Designing a minibinder against the flagellar protein FliJ

The target is FliJ from Betaproteobacteria: MSALQLLLERATQERDRLAGELRRGEEVALREARQGDQLRNYRGEYLQRWSTQFGRGSTMEIVNCYQSFMQRLDEAVSQQQRQVEAAQRGVAAVRQALMQAEQRVASIRKLMERRRAETLRAQERRDQRQTDETAQQQVLRRARQGLSLQH

The starting design is an 89-residue minibinder: SLKFRLLSLIVGFMRNLSEAYPDEDILEAIDRLAPELQPYYREILRRVKAGKESDDQIAAYMAREVGDDEIVDRLLLAPDDIFEWRANQ

In silico complex, binder last:
């Protein structure tokens, strides 16, 4: 296995590792976003229902319970949004690393293609030299034997 | 976790309710909930009344006891039913 093939194998493995990491990170970010949506939906539902309950009249005691509950829910929504943003930043970082890894794989493949082309050209030059040497030896052999002078 | 945070909200709601209303009224409200939710709400009330645990400590215990995420979601919606009960008095 050539040194370039070993480099390609290692670069491909790193790309594949990062692709897996990206998929897992995207799953985390999606889950966090869904949880944020759930919390916001609960908040919206309570706000709507509370407006209806105030229309019926309410004691100060239940109003205080509602306000405390809603304050805690608002805090949970805000905290969840920060978790969503953190997860999204993680995904962005891995995505950038994956792009760089893909560029490295592509660069190694281009180098291998150039080396293959150079090897082919070198072989073609070697084959032409061998053909020229064979023809020269053939001419020299015929000259010693007198074959080229028949004619 | 979301489960823990939701349960902590529920516990806080019940603590505030227990400070505002006698246990009999709260138990009557719990009796209006779906039967599978009632034991969880009764246990939260019991622990709140015992006065030995914070909301987070009770929520941590409940998170271990509630194994079904669907039950947690239903527990979160139950304050609407309890709130509606008091608003109609």
């Amino acid at each position: 296995m050539s040194a370039l093939q070993l480099l390609l194998e290692r670069a491909t493995q790193e790309r594949d590792r990062l692709a897996g990491e990206l998929r897992r990170g995207e799953e985390v970010a999606l889950r966090e976003a869904r949880q944020g949506d759930q919390l916001r939906n609960y908040r919206g539902e309570y706000l709507q229902r509370w407006s209806t309950q105030f229309g019926r009249g309410s004691t100060m005691e239940i109003v205080n319970c509602y306000q405390s509950f809603m304050q805690r829910l608002d805090e949970a929504v805000s905290q969840q949004q920060r978790q969503v943003e953190a997860a999204q930043r993680g995904v962005a970082a891995v995505r950038q690393a994956l792009m760089q890894a893909e560029q490295r794989v592509a660069s190694i493949r281009k180098l291998m293609e150039r080396r293959r082309a150079e090897t082919l050209r070198a072989q073609e030059r070697r084959d032409q030299r061998q053909t020229d040497e064979t023809a020269q030896q053939q001419v020299l052999r015929r000259a010693r034997q007198g074959l080229s002078l028949q004619h | 976790s979301l489960k823990f945070r939701l349960l902590s909200l529920i516990v806080g709601f019940m603590r505030n309710l227990s400070e505002a209303y006698p246990d009999e009224d709260i138990l009557e409200a719990i009796d209006r909930l779906a039967p599978e939710l009632q034991p969880y709400y009764r246990e939260i009330l019991r622990r709140v009344k015992a006065g030995k645990e914070s909301d987070d400590q009770i929520a941590a215990y409940m998170a271990r006891e509630v194994g079904d995420d669907e039950i947690v979601d239903r527990l979160l919606l139950a304050p609407d039913d309890i709130f509606e009960w008091r608003a109609n008095q």

The site is a mostly helical stretch of FliJ, where the aromatic residues Tyr42, Tyr46, Tyr66 and Phe69 lie among charged ones such as Arg49, Glu61 and Arg72. The binder meets it mainly with helices 1 and 5. All structures and binding outcomes described here are computed, not measured.

What happens when L9H puts a histidine in the binder's helix 1? It is predicted to weaken binding greatly, and the starting design stays. Leu9 rests against the target's Phe69, Arg72 and Leu73, and a rigid, polar ring probably suits that largely nonpolar spot poorly. The variant cannot be placed reliably on the target, so its contacts are unknown.

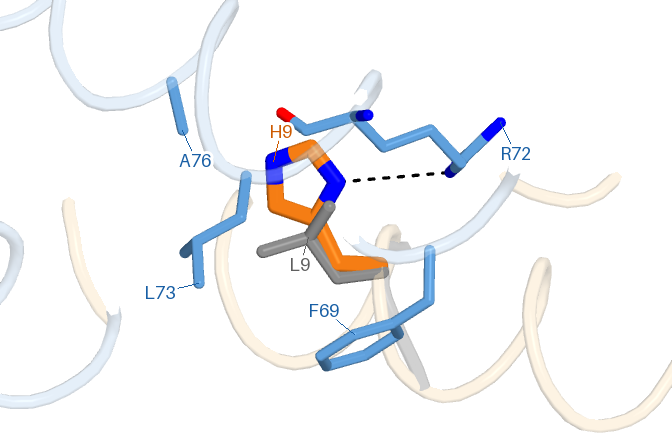
L9H is shown with the old side chain in gray, the new one in orange and the target's Phe69, Arg72, Leu73 and Ala76 in blue. Dashes in these pictures mark polar contacts in a single prediction; only those that persist from model to model count as bonds in the text.

How does L76F, in helix 5, compare with the start? The modelled interaction gets much stronger, making this the best design so far. Leucine lies against the target's Tyr42 and makes a backbone hydrogen bond with Tyr46. Phenylalanine keeps both and also presses against Tyr46, Phe69 and Leu73, suggesting that its ring fills an aromatic hollow that leucine leaves partly empty.

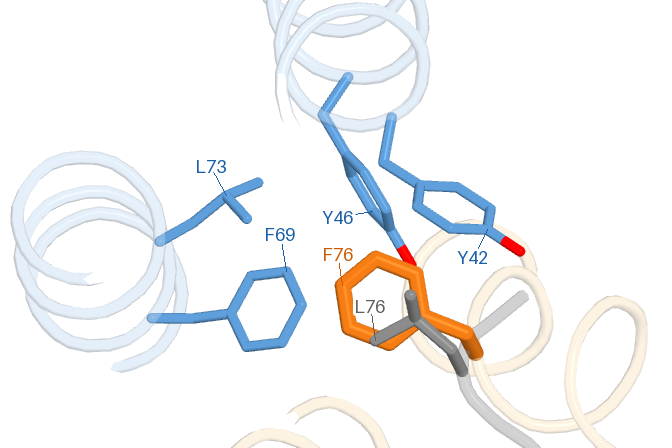
L76F is shown with the target's Tyr42, Tyr46, Phe69 and Leu73.

What does L2Y do near the binder's N-terminus? Predicted binding is about the same, so Leu2 stays. Tyrosine touches the same target residues, Gln35, Gln38 and Leu39, and adds a hydrogen bond to Gln38. Meanwhile the binder's Arg5 loses its hydrogen bond to the backbone of the target's Ala76, which may offset the gain.

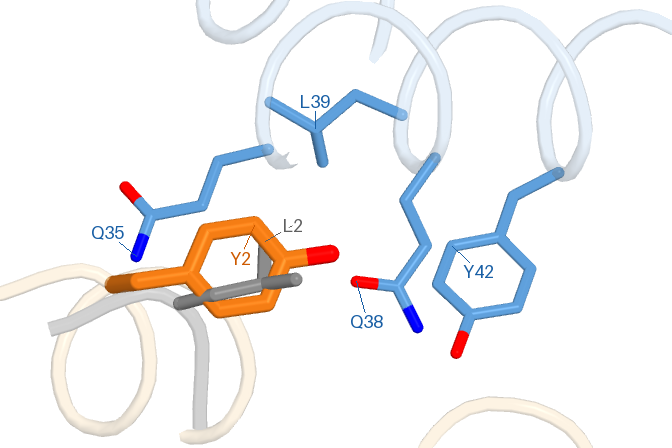
L2Y appears beside the target's Gln35, Gln38, Leu39 and Tyr42.

How does P79V/F83M/R86F fare along helix 5? It is computed to be favorable and becomes the best design so far. Pro79 only grazes the target's Tyr46, whereas valine reaches Phe69. Met83 keeps the phenylalanine's contacts with the target's Tyr46, Trp50, Ile62 and Tyr66 but loses Cys65, and Phe86 leans on Ile62 as arginine did. Removing proline may steady the helix, and a nonpolar partner may suit Ile62, but no replacement can be credited alone.

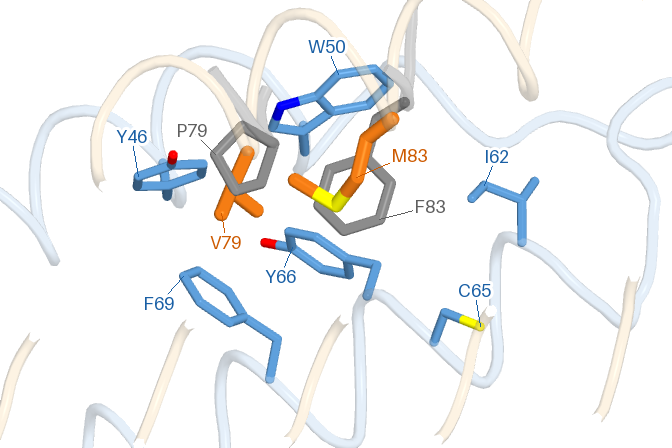
F83M and P79V are shown with the target's Tyr46, Trp50, Ile62, Cys65, Tyr66 and Phe69.

What comes of adding a negative charge to helix 1 with N16D? The modelled interaction hardly changes, and the replacement is left out. Asn16 only brushes the target's Cys65 and Ser68, while aspartate forms a salt bridge with Arg72. The binder's Asp55 loses its own bridge to that arginine, so the target seems merely to exchange partners.

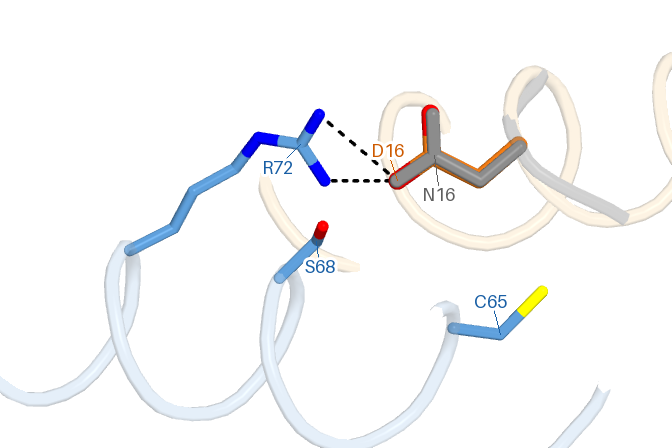
N16D appears with the target's Cys65, Ser68 and Arg72.

What is the effect of R5K/L9S, a turn apart in helix 1? The variant performs about the same in silico and is not kept. Lysine preserves arginine's contacts with the target's Ala76 and Gln80, touches Gln79 and hydrogen-bonds to Gln83. Ser9 stays against the target's Arg72 and trades Leu73 for Phe69. A small polar residue thus seems tolerable at position 9, though lysine could be masking a cost.

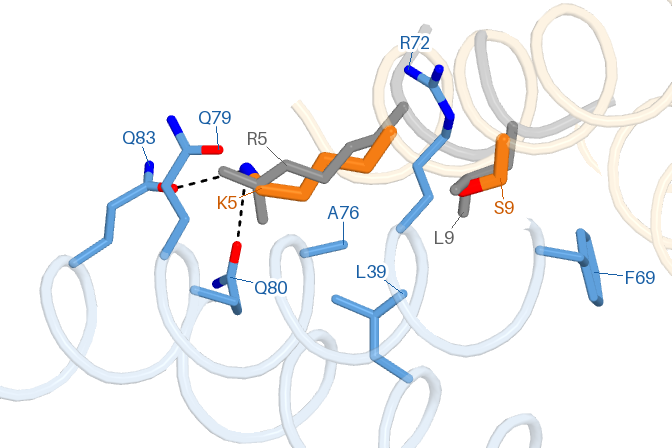
R5K/L9S is shown with target residues including Phe69, Arg72, Gln79, Gln80 and Gln83.

What follows when E84M removes a charge from helix 5? The replacement is computed to be roughly neutral, so Glu84 remains. Glutamate forms a salt bridge with the target's Arg49 and touches Trp50, while methionine lies along Arg49, Trp50 and Gln53. This packing, with new contacts from the binder's Ala87, may make up for the lost bridge.

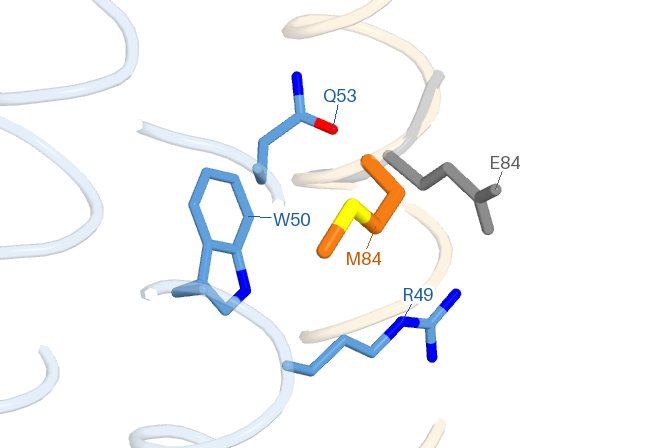
E84M appears beside the target's Arg49, Trp50 and Gln53.

Where does R5T/M83F/E84Q, spanning both helices, stand? It is about level in silico with the best design so far and is not adopted. Threonine loses arginine's hydrogen bond to the target's Gln80. Phe83 exchanges the target's Tyr46 and Trp50 for Cys65 and Phe69, and Gln84 touches Gln53 in place of Arg49 and Trp50. The contacts do not explain why these polar losses cost so little.

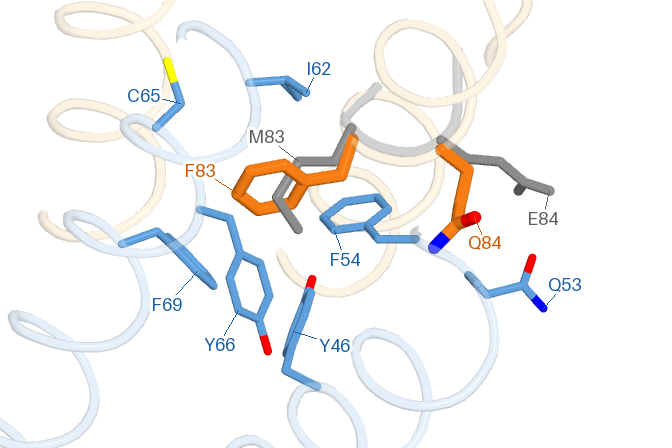
M83F and E84Q are shown with target residues including Gln53, Ile62, Cys65, Tyr66 and Phe69.

How does the design respond to R5K/L9H/L17V, all in helix 1? The modelled interaction gets weaker, and the variant is dropped. Lys5 retains the hydrogen bond to the target's Gln80, and position 17 has little contact as either leucine or valine. His9 keeps the target's Arg72 but loses Leu73. Histidine is the likeliest cause, given its result alone, although this variant does not isolate it.

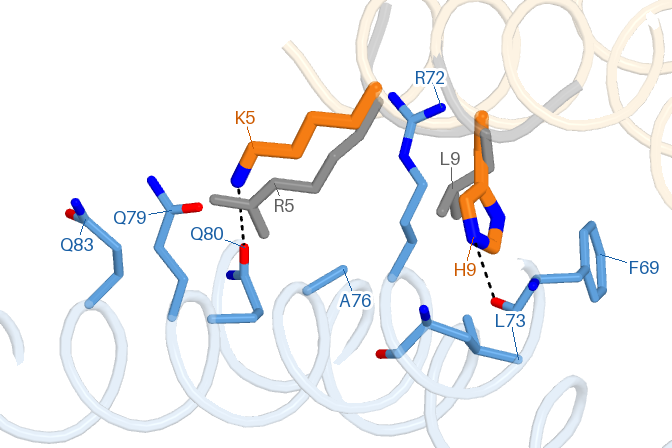
L9H and R5K appear with target residues including Phe69, Arg72, Leu73 and Gln80.

What does L9V/F76D do in the middle of the interface? It is computed to be unfavorable, and neither replacement is kept. Val9 shifts from the target's Leu73 to Phe69 while staying against Arg72. Asp76 holds on to the target's Tyr42 and the backbone hydrogen bond with Tyr46 but loses Phe69, and the binder's Leu77 comes away from Tyr42. Placing a charge among aromatic rings is probably costly, though valine may contribute.

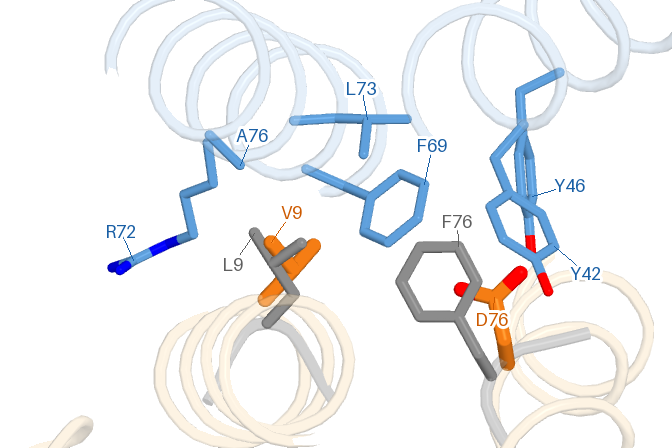
L9V/F76D is shown with target residues including Tyr42, Tyr46, Phe69, Arg72 and Leu73.

What if R5I/D80G takes a charge from each contacting helix? The pair is predicted to strengthen binding and gives the new best design so far. Ile5 settles against the target's Leu39, leaving arginine's partners Ala76 and Gln80. Gly80 gives up aspartate's salt bridge with the target's Arg49 and hydrogen bond to Trp50, but makes backbone hydrogen bonds with Tyr46 and Arg49. The binder's Leu77 gains similar bonds, and its Asp81 takes over the salt bridge. Glycine may let the backbone approach more closely, but its share cannot be separated from isoleucine's.

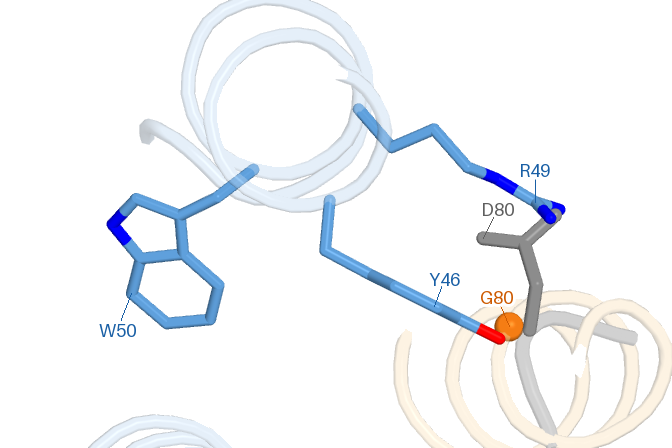
D80G appears with the target's Tyr46, Arg49 and Trp50.

What difference does the extra carbon of V79I make in helix 5? Predicted binding barely moves, and Val79 stays. Isoleucine keeps valine's contact with the target's Phe69 and adds Tyr46. However, the binder's Met83 loses Phe69 and its Leu77 loses the backbone hydrogen bond with Arg49, so the added bulk may just redistribute contacts.

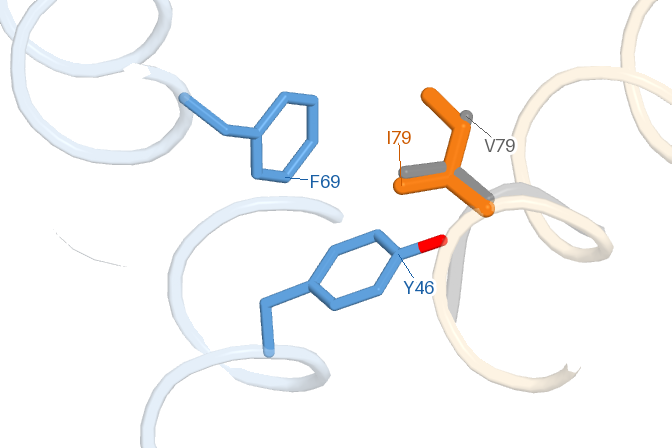
V79I is shown beside the target's Tyr46 and Phe69.

How does A20D fare at the end of helix 1? It is computed to make little difference, so Ala20 is retained. Both side chains lie against the target's Glu61. Like charges might be expected to repel, but at this edge of the site water may screen them.

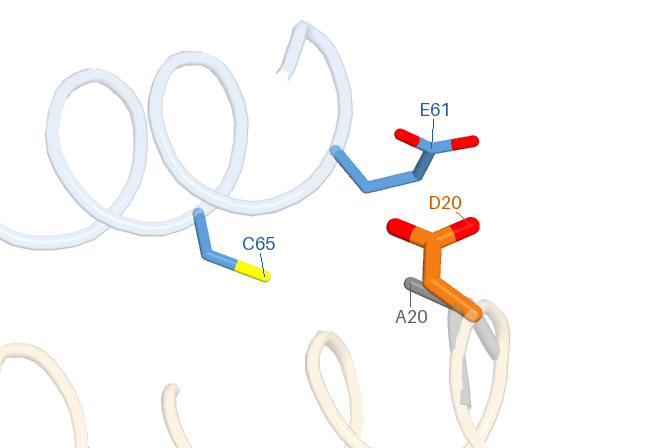
A20D appears with the target's Glu61 and Cys65.

What happens when L9W/D73F adds an aromatic residue to each contacting helix? The variant underperforms in silico by a wide margin and is discarded. Trp9 touches the target's Phe69 and Arg72 but loses Leu73. Asp73 rests against the target's Tyr42 and hydrogen-bonds to it, whereas phenylalanine only skims Gln38. The binder's Ile5 and Leu6 also lose the target's Leu39 and Tyr42, respectively. Tryptophan may wedge helix 1 away, the missing aspartate may matter, or both.

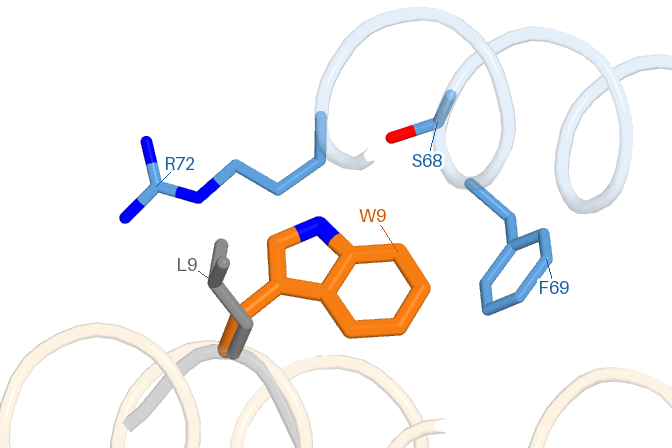
L9W is shown with the target's Ser68, Phe69 and Arg72, with the old binder superimposed on the new pose.

What results from I5V/S8K in helix 1? The modelled interaction stays about as strong, and the pair is not carried forward. The shorter valine scarcely reaches the target's Leu39. Lysine loses serine's hydrogen bond to the target's Arg72 and finds no lasting partner. That arginine also loses its salt bridge with the binder's Asp55, but a new backbone hydrogen bond with the binder's Gly12 may compensate.

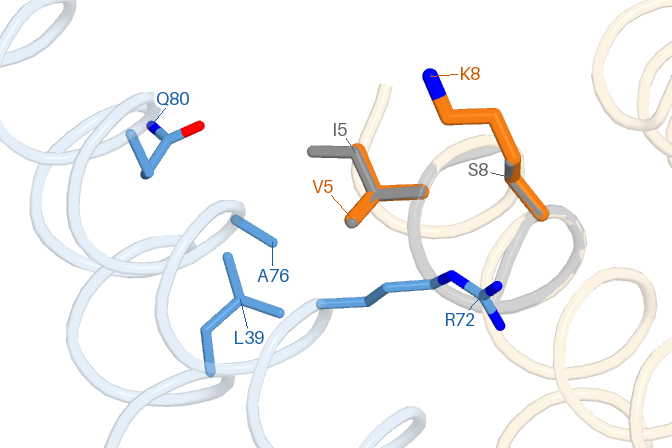
I5V/S8K appears with the target's Leu39, Arg72, Ala76 and Gln80.

How does L77Y/V79R/G80K play out in helix 5? It is predicted to weaken binding, so the best design so far stands. Tyr77 still touches the target's Tyr42 but loses the backbone hydrogen bonds with Tyr46 and Arg49, as does Lys80, which brings its positive charge close to Arg49. Arg79 keeps the target's Phe69 and gains a hydrogen bond to Tyr46, yet the binder's Phe76 loses Tyr46 and Leu73. Repulsion and crowding are plausible causes, though the replacements are not tested separately.

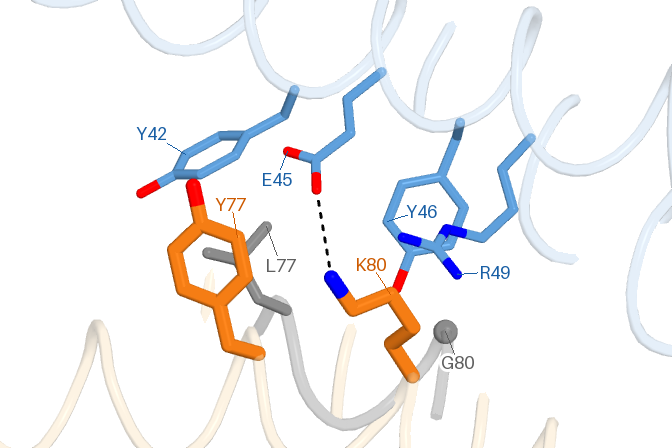
L77Y and G80K are shown with the target's Tyr42, Glu45, Tyr46 and Arg49.

Which design is best overall? It combines L76F, P79V/F83M/R86F and R5I/D80G, and it far outperforms the start in silico, with a confidently predicted interface.

Its sequence is: SLKFILLSLIVGFMRNLSEAYPDEDILEAIDRLAPELQPYYREILRRVKAGKESDDQIAAYMAREVGDDEIVDRLFLAVGDIMEWFANQ

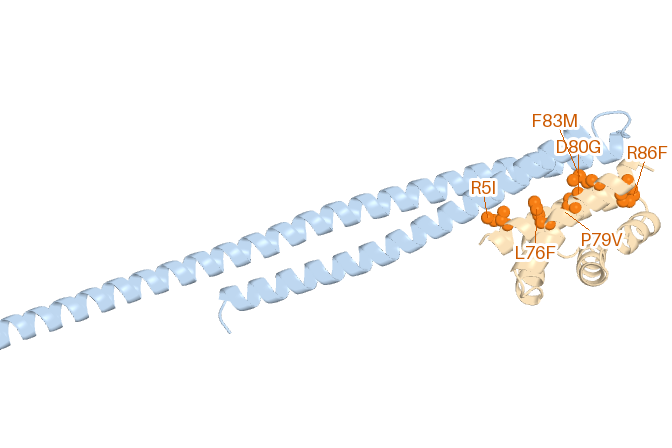
The whole final complex shows the target in pale blue, the binder in pale orange and the side chains that differ from the start as orange spheres.

What does FliJ want from a binder? The predictions favor a nonpolar face on helix 5 laid against the target's aromatic residues. The clearest preference is for phenylalanine at binder position 76, reaching the target's Tyr42, Tyr46, Phe69 and Leu73. The binder's Val79, Met83 and Phe86, favored as a group, extend that face toward the target's Ile62 and Tyr66. Glycine at 80, favored together with isoleucine at 5, joins Leu77 in backbone hydrogen bonds with the target's Tyr46 and Arg49. On helix 1, leucine at 9 suits the spot beside the target's Arg72 and Leu73, although serine is tolerated alongside Lys5.

Around this core, the binder's Asp55, Asp81 and Glu84 pair with target arginines, and its Asp73 hydrogen-bonds to the target's Tyr42. Extra polar contacts at the rim tend to displace others, with little predicted gain. The predictions argue against histidine at position 9 and, less certainly because they come in combinations, against tryptophan at 9, phenylalanine at 73, a negative charge at 76 and long, positively charged side chains at 79 and 80.